# Nanobody replacements against a Gp49-like protein

The target was a Gp49-like PF05973 family protein from Eubacteriales.

Target sequence: MYNIYFYKDKDGKEPVAEYIIGLSDKKDKDSRIKLNKIRDYIKVLSEYGTKAGEPYLKHLDGDIWELRPLRDRILFVGWKNGSFVLLHQFMKKTQKTPKREIEKAKRELSDLIERGMNYE

Starting nanobody, numbered sequentially along the chain: QVQLVESGGGLVQPGGRLRLSCAASGFTDDISGMQWYRQSPGTERELVAAIFHLNGYTDYGDSVKGRFTISRDNAKTTVYLEMNSLKPEDTATYYCSAAYGGTEYWGRGTQVTVSS

Computed backbone of the complex, before any changes:
């Protein structure tokens, strides 16, 4: 069992958590399907870690991995004490993850390391 | 240009030990996250071990946990898999893997055979 944390930037914003809350606040069928799939895939990550493999997740670049619920992509990293940190979400528009999203995840990881995740 | 080269496979008896190496070259950036996979004929490739360099996180397949150890050298060019208490079920081709720029790279594999 792996703990799952949401990345919080220095302004206090949590990109993944806010996306999930936004979906849960909507009443339409599409948002409900997205939310259920995201929750299922996060549960898979919590239970199996990166061992889950495709189609749930894929190694993307260096320490960065991606969770792949439907067309949503959630970039994440492994973290200390048997945990994962969900960095941010974007919608898939092409087969290959855009370079800008990988670079954003790398900046988020650098921010995590610099500020230290002293949530223990 | 990008290459991952595994070495250290062989034939060992049950209960034996092996150390696999994966040498990485041709990457333009620091290659930090690396994994070992294995595959037997007629089966799907399965994750054996993963290492996240920057935070020191490691992860293992359930069947190898406590017996195998993934590690990395200080130069970040070689990743190791220490394999202890080997069983016939560990017989497979072992591959190392890394991802860079959204592309997965794989070595050609090294054979590990555990047999009496």
């Amino acid at each position: 069992m792996y703990n799952i944390y949401f990345y919080k930037d220095k302004d206090g914003k949590e990109p993944v958590a806010e996306y999930i809350i936004g979906l849960s606040d909507k009443k339409d069928k599409d948002s409900r399907i997205k939310l259920n799939k995201i929750r299922d895939y996060i549960k898979v990550l919590s239970e199996y870690g990166t061992k889950a493999g495709e189609p749930y997740l894929k190694h993307l670049d260096g320490d960065i991995w991606e969770l792949r619920p439907l067309r949503d992509r959630i970039l994440f990293v492994g973290w200390k004490n048997g945990s994962f940190v969900l960095l941010h979400q974007f919608m898939k528009k092409t087969q290959k993850t855009p370079k800008r999203e990988i670079e954003k995840a790398k900046r988020e990881l650098s921010d995590l390391i610099e500020r230290g995740m002293n949530y223990e | 240009q990008v290459q991952l080269v595994e070495s250290g496979g062989g034939l060992v008896q049950p209960g034996g030990r092996l150390r696999l190496s994966c040498a990485a070259s041709g990457f333009t950036d620091d290659i930090s996250g690396m994994q070992w996979y294995r595959q037997s004929p007629g089966t799907e490739r399965e994750l054996v071990a993963a290492i996240f360099h920057l935070n020191g996180y490691t992860d293992y397949g359930d069947s190898v946990k406590g017996r195998f150890t993934i590690s990395r050298d200080n130069a970040k060019t070689t990743v190791y898999l220490e394999m202890n208490s080997l069983k016939p079920e560990d017989t497979a081709t072992y591959y190392c893997s890394a991802a860079y720029g959204g592309t997965e790279y794989w070595g050609r594999g090294t054979q590990v055979t555990v047999s009496s």

All structures and binding effects described here were computed, not measured.

## G33L/N55V

The G33L/N55V mutant's predicted affinity fell sharply. In the starting design, the backbone of Gly33 in CDR1 hydrogen-bonded to target Asp63, while Asn55 in CDR2 bonded to the backbone of target Gly78 and rested against Trp79. The mutant had no reliable pose, so crowding by leucine and valine's inability to form a side-chain hydrogen bond were only possible explanations.

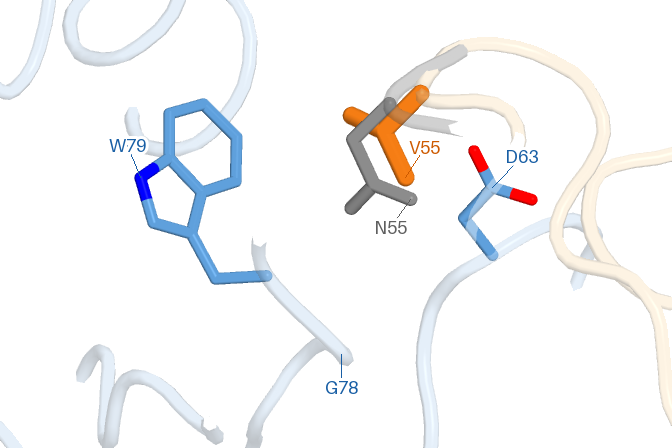
N55V overlaid on the earlier pose near Asp63, Gly78 and Trp79, with the old side chain gray, the new one orange and target residues blue. Dashes in these pictures mark polar contacts in a single prediction; the text counts only contacts that most of the models share.

## F52Y/A99G

The F52Y/A99G form was predicted to perform worse than the best design so far, still the starting nanobody. Its CDR2 residue Phe52 had lain against target Asp63, Trp65, Val77 and Gly78, and Ala99 in CDR3 against target His59 and Leu60. The new pose was uncertain, but a hydroxyl may have suited that largely nonpolar patch poorly, or glycine may have loosened CDR3.

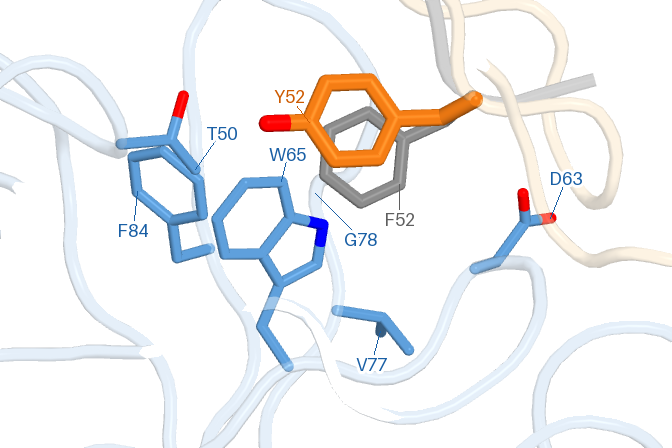
F52Y overlaid on the earlier pose near target Asp63, Trp65, Val77 and Gly78.

## G33S/Y57L

For G33S/Y57L, the computed strength of binding shrank greatly. The binder's Tyr57, in CDR2, had covered target Gly78 and Phe84, and leucine may have been a poor substitute for its flat ring. With no dependable pose, this effect could not be separated from that of serine at binder position 33.

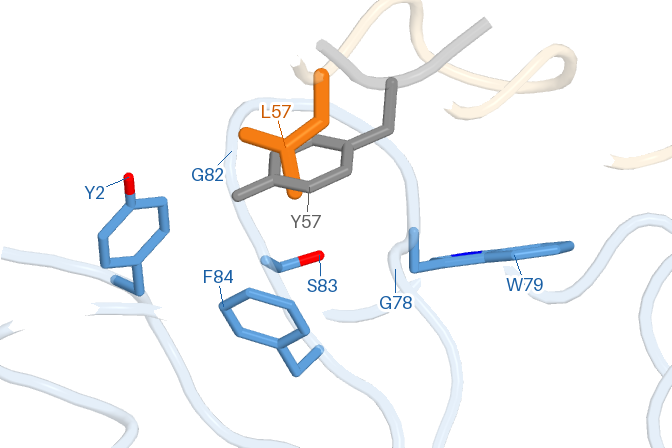
Y57L near target Gly78, Trp79 and Phe84.

## N55L/D59Y

Under N55L/D59Y, the modelled interface became much weaker. The binder's Asp59, in CDR2, had hydrogen-bonded to target Tyr2 and Thr50 and formed a salt bridge with Lys51. Tyrosine removed that charge, and leucine removed the amide at binder position 55. Either could have mattered, and no trustworthy pose emerged.

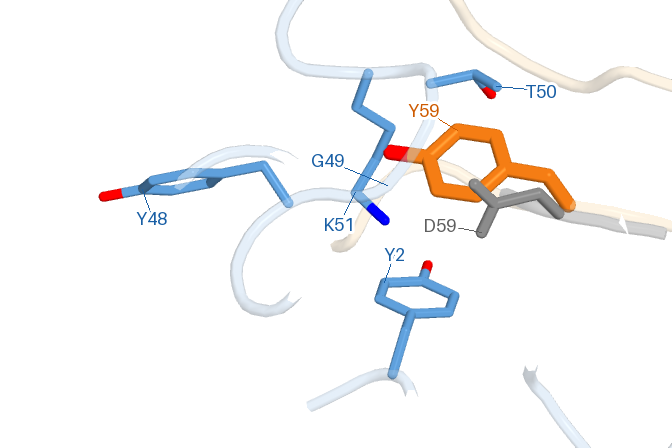
D59Y overlaid on the earlier pose near target Tyr2, Thr50 and Lys51.

## Q35F

The Q35F mutant's predicted affinity decreased steeply. Gln35, in the binder's CDR1, had hydrogen-bonded to target His59 and nestled against both it and Trp65. Although the mutant could not be placed with confidence, this lone replacement suggested that a rigid, nonpolar ring could not stand in for a slender polar side chain here.

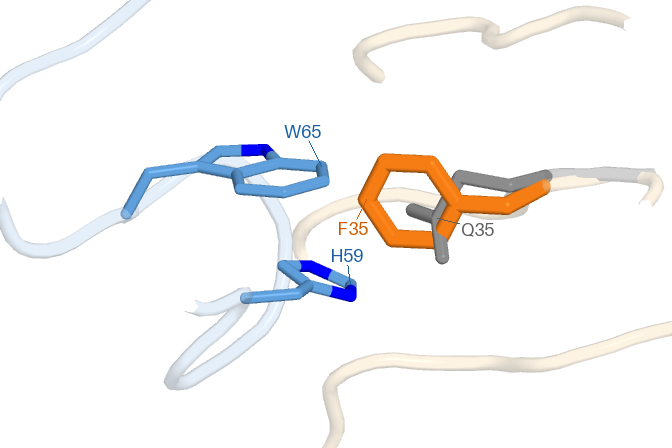
Q35F overlaid on the earlier pose near target His59 and Trp65.

## N55Y

The N55Y form performed worse in the predictions than the best design so far. Its pose was unresolved, but tyrosine was probably too long to reproduce the bond from the binder's Asn55 to the backbone of target Gly78, even if its ring might have suited neighbouring Trp79.

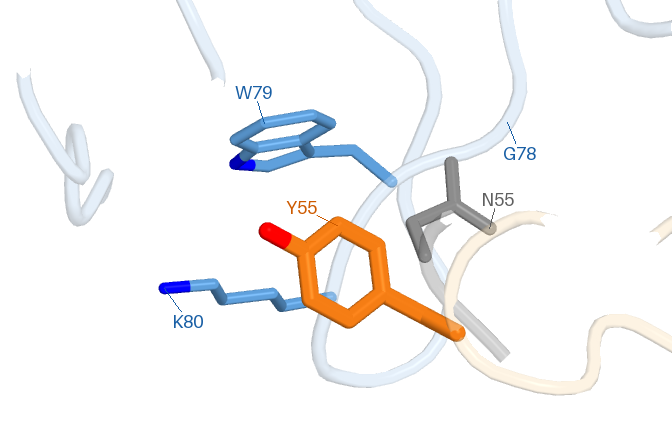
N55Y near target Gly78, Trp79 and Lys80.

## D29E/D59N/G101N

For D29E/D59N/G101N, predicted binding strength declined. The binder's Asp29, in CDR1, had made no lasting target contact, whereas the backbone of Gly101 in CDR3 had bonded to target Asp61. Asparagine at binder position 59 gave up the charge that paired with target Lys51. Without a credible pose, no single replacement could be blamed.

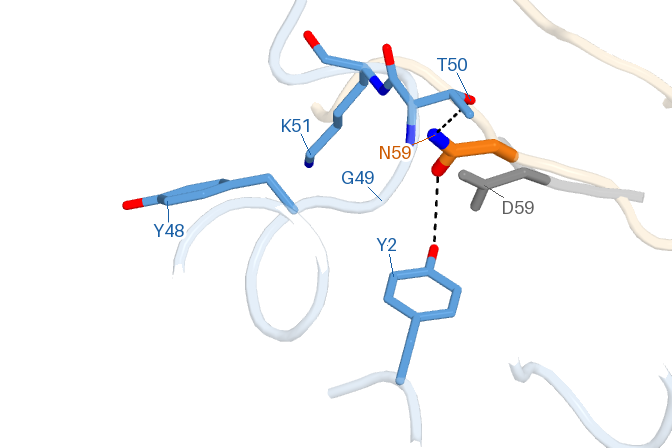
D59N near target Tyr2, Thr50 and Lys51.

## D59N/A99L

Under D59N/A99L, the interface was predicted to become far weaker. The backbone of the binder's Ala99 had bonded to target His59 and Gly62, an approach so close that leucine may not have fitted. The pose was unreliable, however, and binder position 59 had again lost its charge.

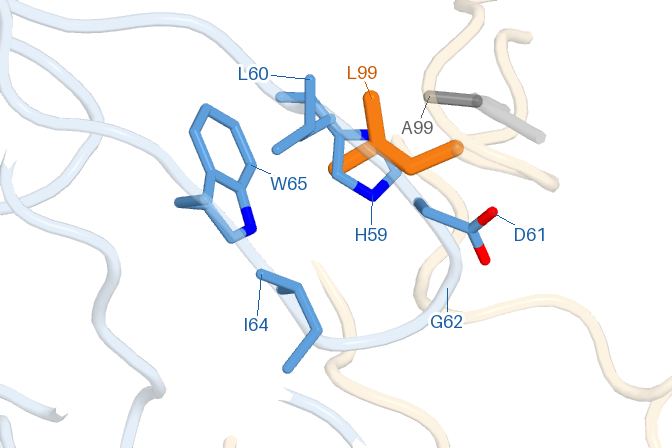
A99L overlaid on the earlier pose near target His59, Leu60 and Gly62.

## Y100V

The Y100V mutant's predicted affinity increased, making it the best design so far. At this CDR3 position, tyrosine and valine alike only grazed target Leu60 and Asp61. Elsewhere, binder Leu54 lost touch with target Ile113, binder Tyr57 with target Phe84, and binder Asp59 lost its bond to target Thr50. The contacts did not explain the gain.

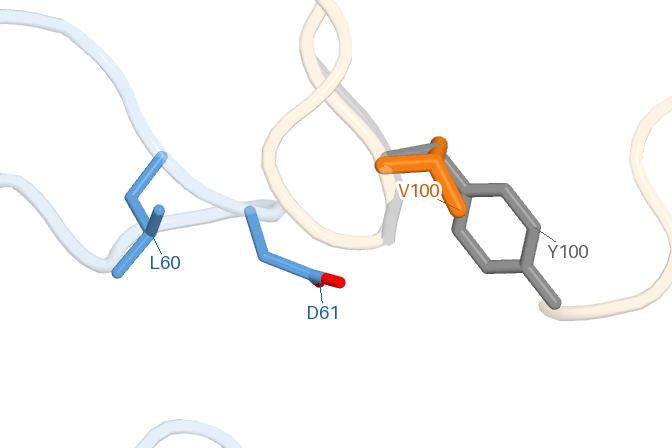
Y100V near target Leu60 and Asp61.

## S32N/L54M

Built on Y100V, the S32N/L54M form was predicted to outperform the best design so far, and both replacements were kept. In CDR1, Ser32 had hydrogen-bonded to target Asp63, while the incoming asparagine leaned on target Gly62 instead. In CDR2, Met54 preserved leucine's backbone bond and packing with target Asp63 and also reached Leu109 and Ile113. A longer, flexible side chain plausibly suited these nonpolar helix residues, though it was not tested alone.

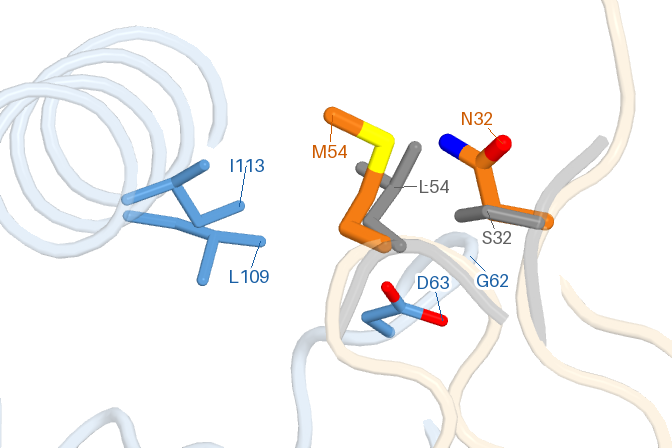
L54M and S32N near target Gly62, Asp63, Leu109 and Ile113.

## H53G/N55T/Y57F

For H53G/N55T/Y57F, the computed strength of binding grew, and all three CDR2 replacements were carried forward. Gly53 retained histidine's backbone bond to target Asp63. Thr55 kept asparagine's contacts with target Gly78 and Trp79 and added a backbone bond to Asp63, consistent with a preference for a small polar residue. Binder Tyr57 had by then been touching target Gly78, Trp79 and Gly82; phenylalanine exchanged Trp79 for Tyr2 and Phe84.

Nearby, binder Phe52 gained contact with target Thr50, and binder Asp59 bonded to it. Binder Asp59 and Tyr60 lost their links to target Lys51, as did binder Gly33 to target Asp63. The improvement belonged to the combination, and showed that the Asp59 salt bridge could be spared in this setting.

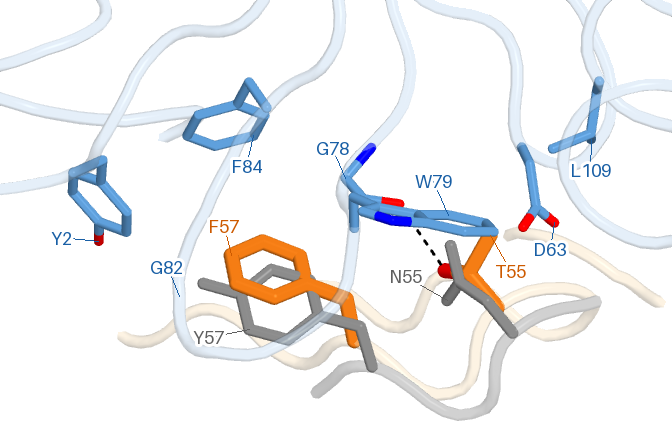
Y57F and N55T near target Tyr2, Asp63, Gly78, Trp79 and Phe84.

## A50F/A99T

Under A50F/A99T, the modelled interface weakened severely. The binder's Ala50, in CDR2, had only brushed target Thr50 and Trp65, but light contact need not mean room for a ring. Threonine also added a branch at binder position 99, close against target His59 and Leu60. Crowding at either site remained a guess, since the pose was uncertain.

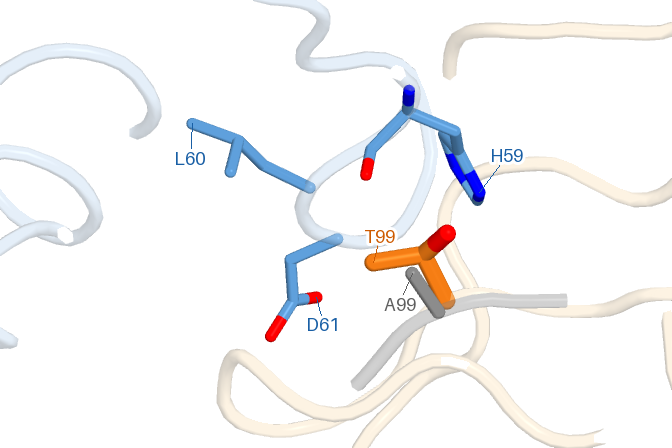
A99T overlaid on the earlier pose near target His59, Leu60 and Asp61.

## G53D

The G53D mutant's predicted affinity was essentially maintained, and the best design so far kept its glycine. Binder Asp53 preserved the backbone bond to target Asp63 while placing a like charge near it. Binder Asn32, Gly33 and Ala99 gained backbone bonds to target Asp63 or Gly62, while binder Thr55 and Ala99 lost theirs to target Asp63 and His59, respectively. These shifts may have balanced out. Position 53 appeared to contribute mainly through its backbone.

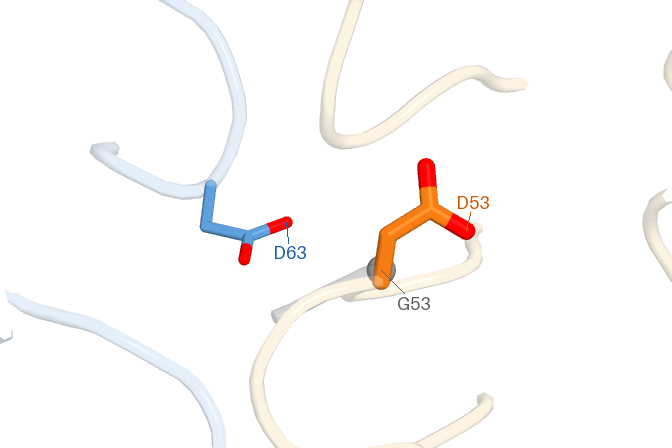
G53D near target Asp63.

## F52L/F57T/G102L

The F52L/F57T/G102L form was predicted to perform far worse than the best design so far. It removed both binder rings from the target patch around Trp65, Gly78 and Phe84. It also added bulk at Gly102 in CDR3, whose backbone had paired with that of target Leu60. Lost packing or a strained loop could have been responsible, but no convincing pose was found.

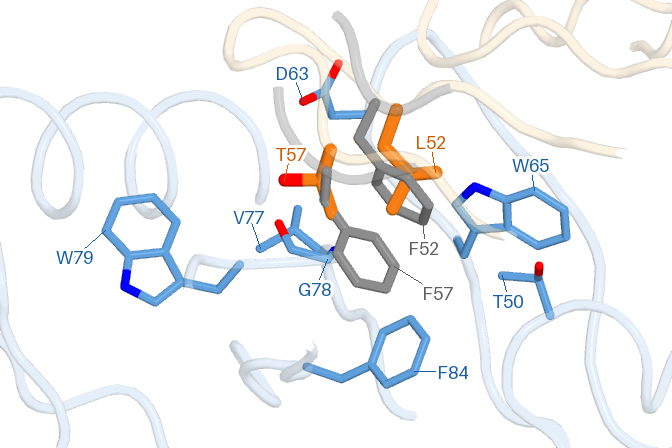
F57T and F52L overlaid on the earlier pose near target Trp65, Val77, Gly78 and Phe84.

## D29F/G33S

For D29F/G33S, predicted binding strength rose, and the mutant became the best design so far. Binder position 29 made no persistent target contact before or after. Binder Gly33 had only skimmed the target, but serine fitted against target His59 and Trp65 and hydrogen-bonded to Gly62, Asp63 and Trp65. Binder Ile31 and Asn32 gained bonds to the same target loop, although binder Phe52 drew away from target Thr50, and binder Met54 lost its packing against target Asp63 and Leu109.

Serine's small, polar side chain was the likelier contributor, though it was not isolated. Its earlier appearance in a much weaker mutant may have reflected the accompanying Y57L or the different surrounding sequence.

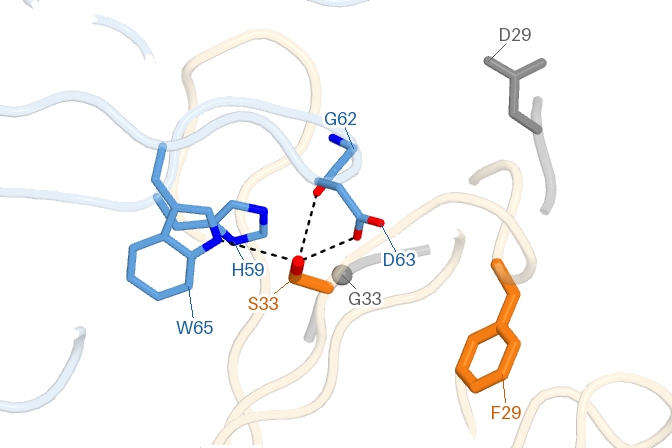
G33S, from the D29F/G33S mutant, near target His59, Gly62, Asp63 and Trp65.

## S33L/A99M

Under S33L/A99M, the predicted interface became much weaker, and both replacements were dropped. Leucine removed the hydroxyl with which binder Ser33 had engaged the target, and methionine enlarged binder Ala99 beside target His59 and Leu60. No reliable pose resulted, but overfilling of these close-fitting sites was plausible.

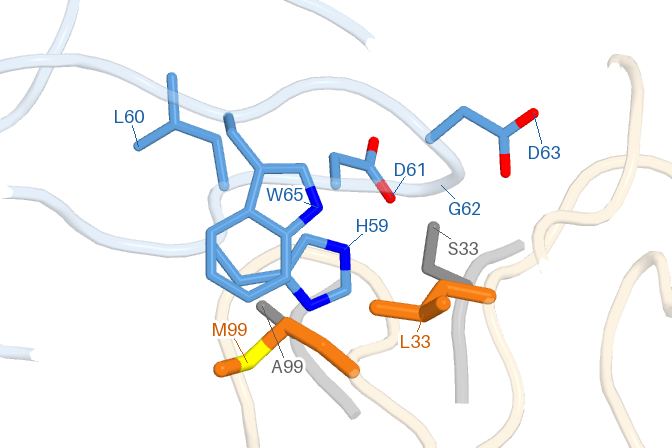
S33L and A99M overlaid on the earlier pose near target His59, Leu60, Asp63 and Trp65.

## What the target wants from a binder

The best design overall combined D29F/G33S/S32N/H53G/L54M/N55T/Y57F/Y100V. It had a confidently modelled interface and was predicted to bind far better than the starting nanobody.

Final sequence: QVQLVESGGGLVQPGGRLRLSCAASGFTFDINSMQWYRQSPGTERELVAAIFGMTGFTDYGDSVKGRFTISRDNAKTTVYLEMNSLKPEDTATYYCSAAVGGTEYWGRGTQVTVSS

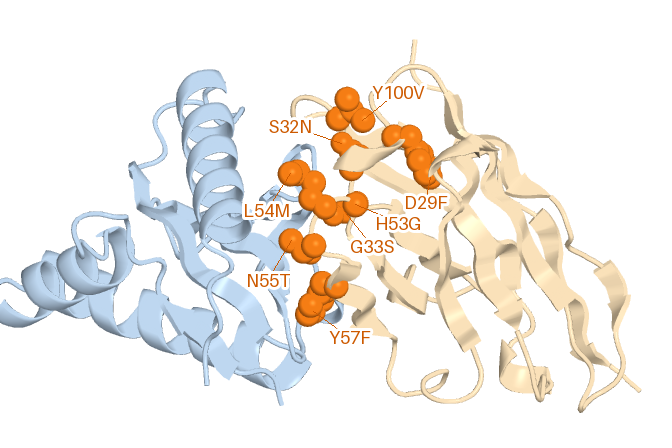
The final complex, with the target pale blue, the binder pale orange and side chains that differ from the start as orange spheres.

The predictions favored close hydrogen bonding to the target stretch from His59 to Trp65, especially Asp63. The binder supplied much of it through backbone atoms at positions 31, 33, 53 to 55, 99, 101 and 102, supported by a small polar serine at 33 and glutamine at 35. Every mutant that replaced Ala99 fared worse, though each carried another change.

In CDR2, the predictions favored aromatic rings at 52 and 57 over the target surface around Gly78, a flexible nonpolar residue at 54 toward target Ile113, and a small hydrogen-bonding residue at 55. Binder Asp59 served as a polar partner for target Tyr2 and Thr50, while framework Leu47 and Asp62 met target Lys51.

The clearest things to avoid were phenylalanine at binder position 35 and tyrosine at 55, each tested alone. Combined replacements argued more tentatively against bulk at 33, 50, 99 and 102, and against removing the CDR2 rings or Asp59.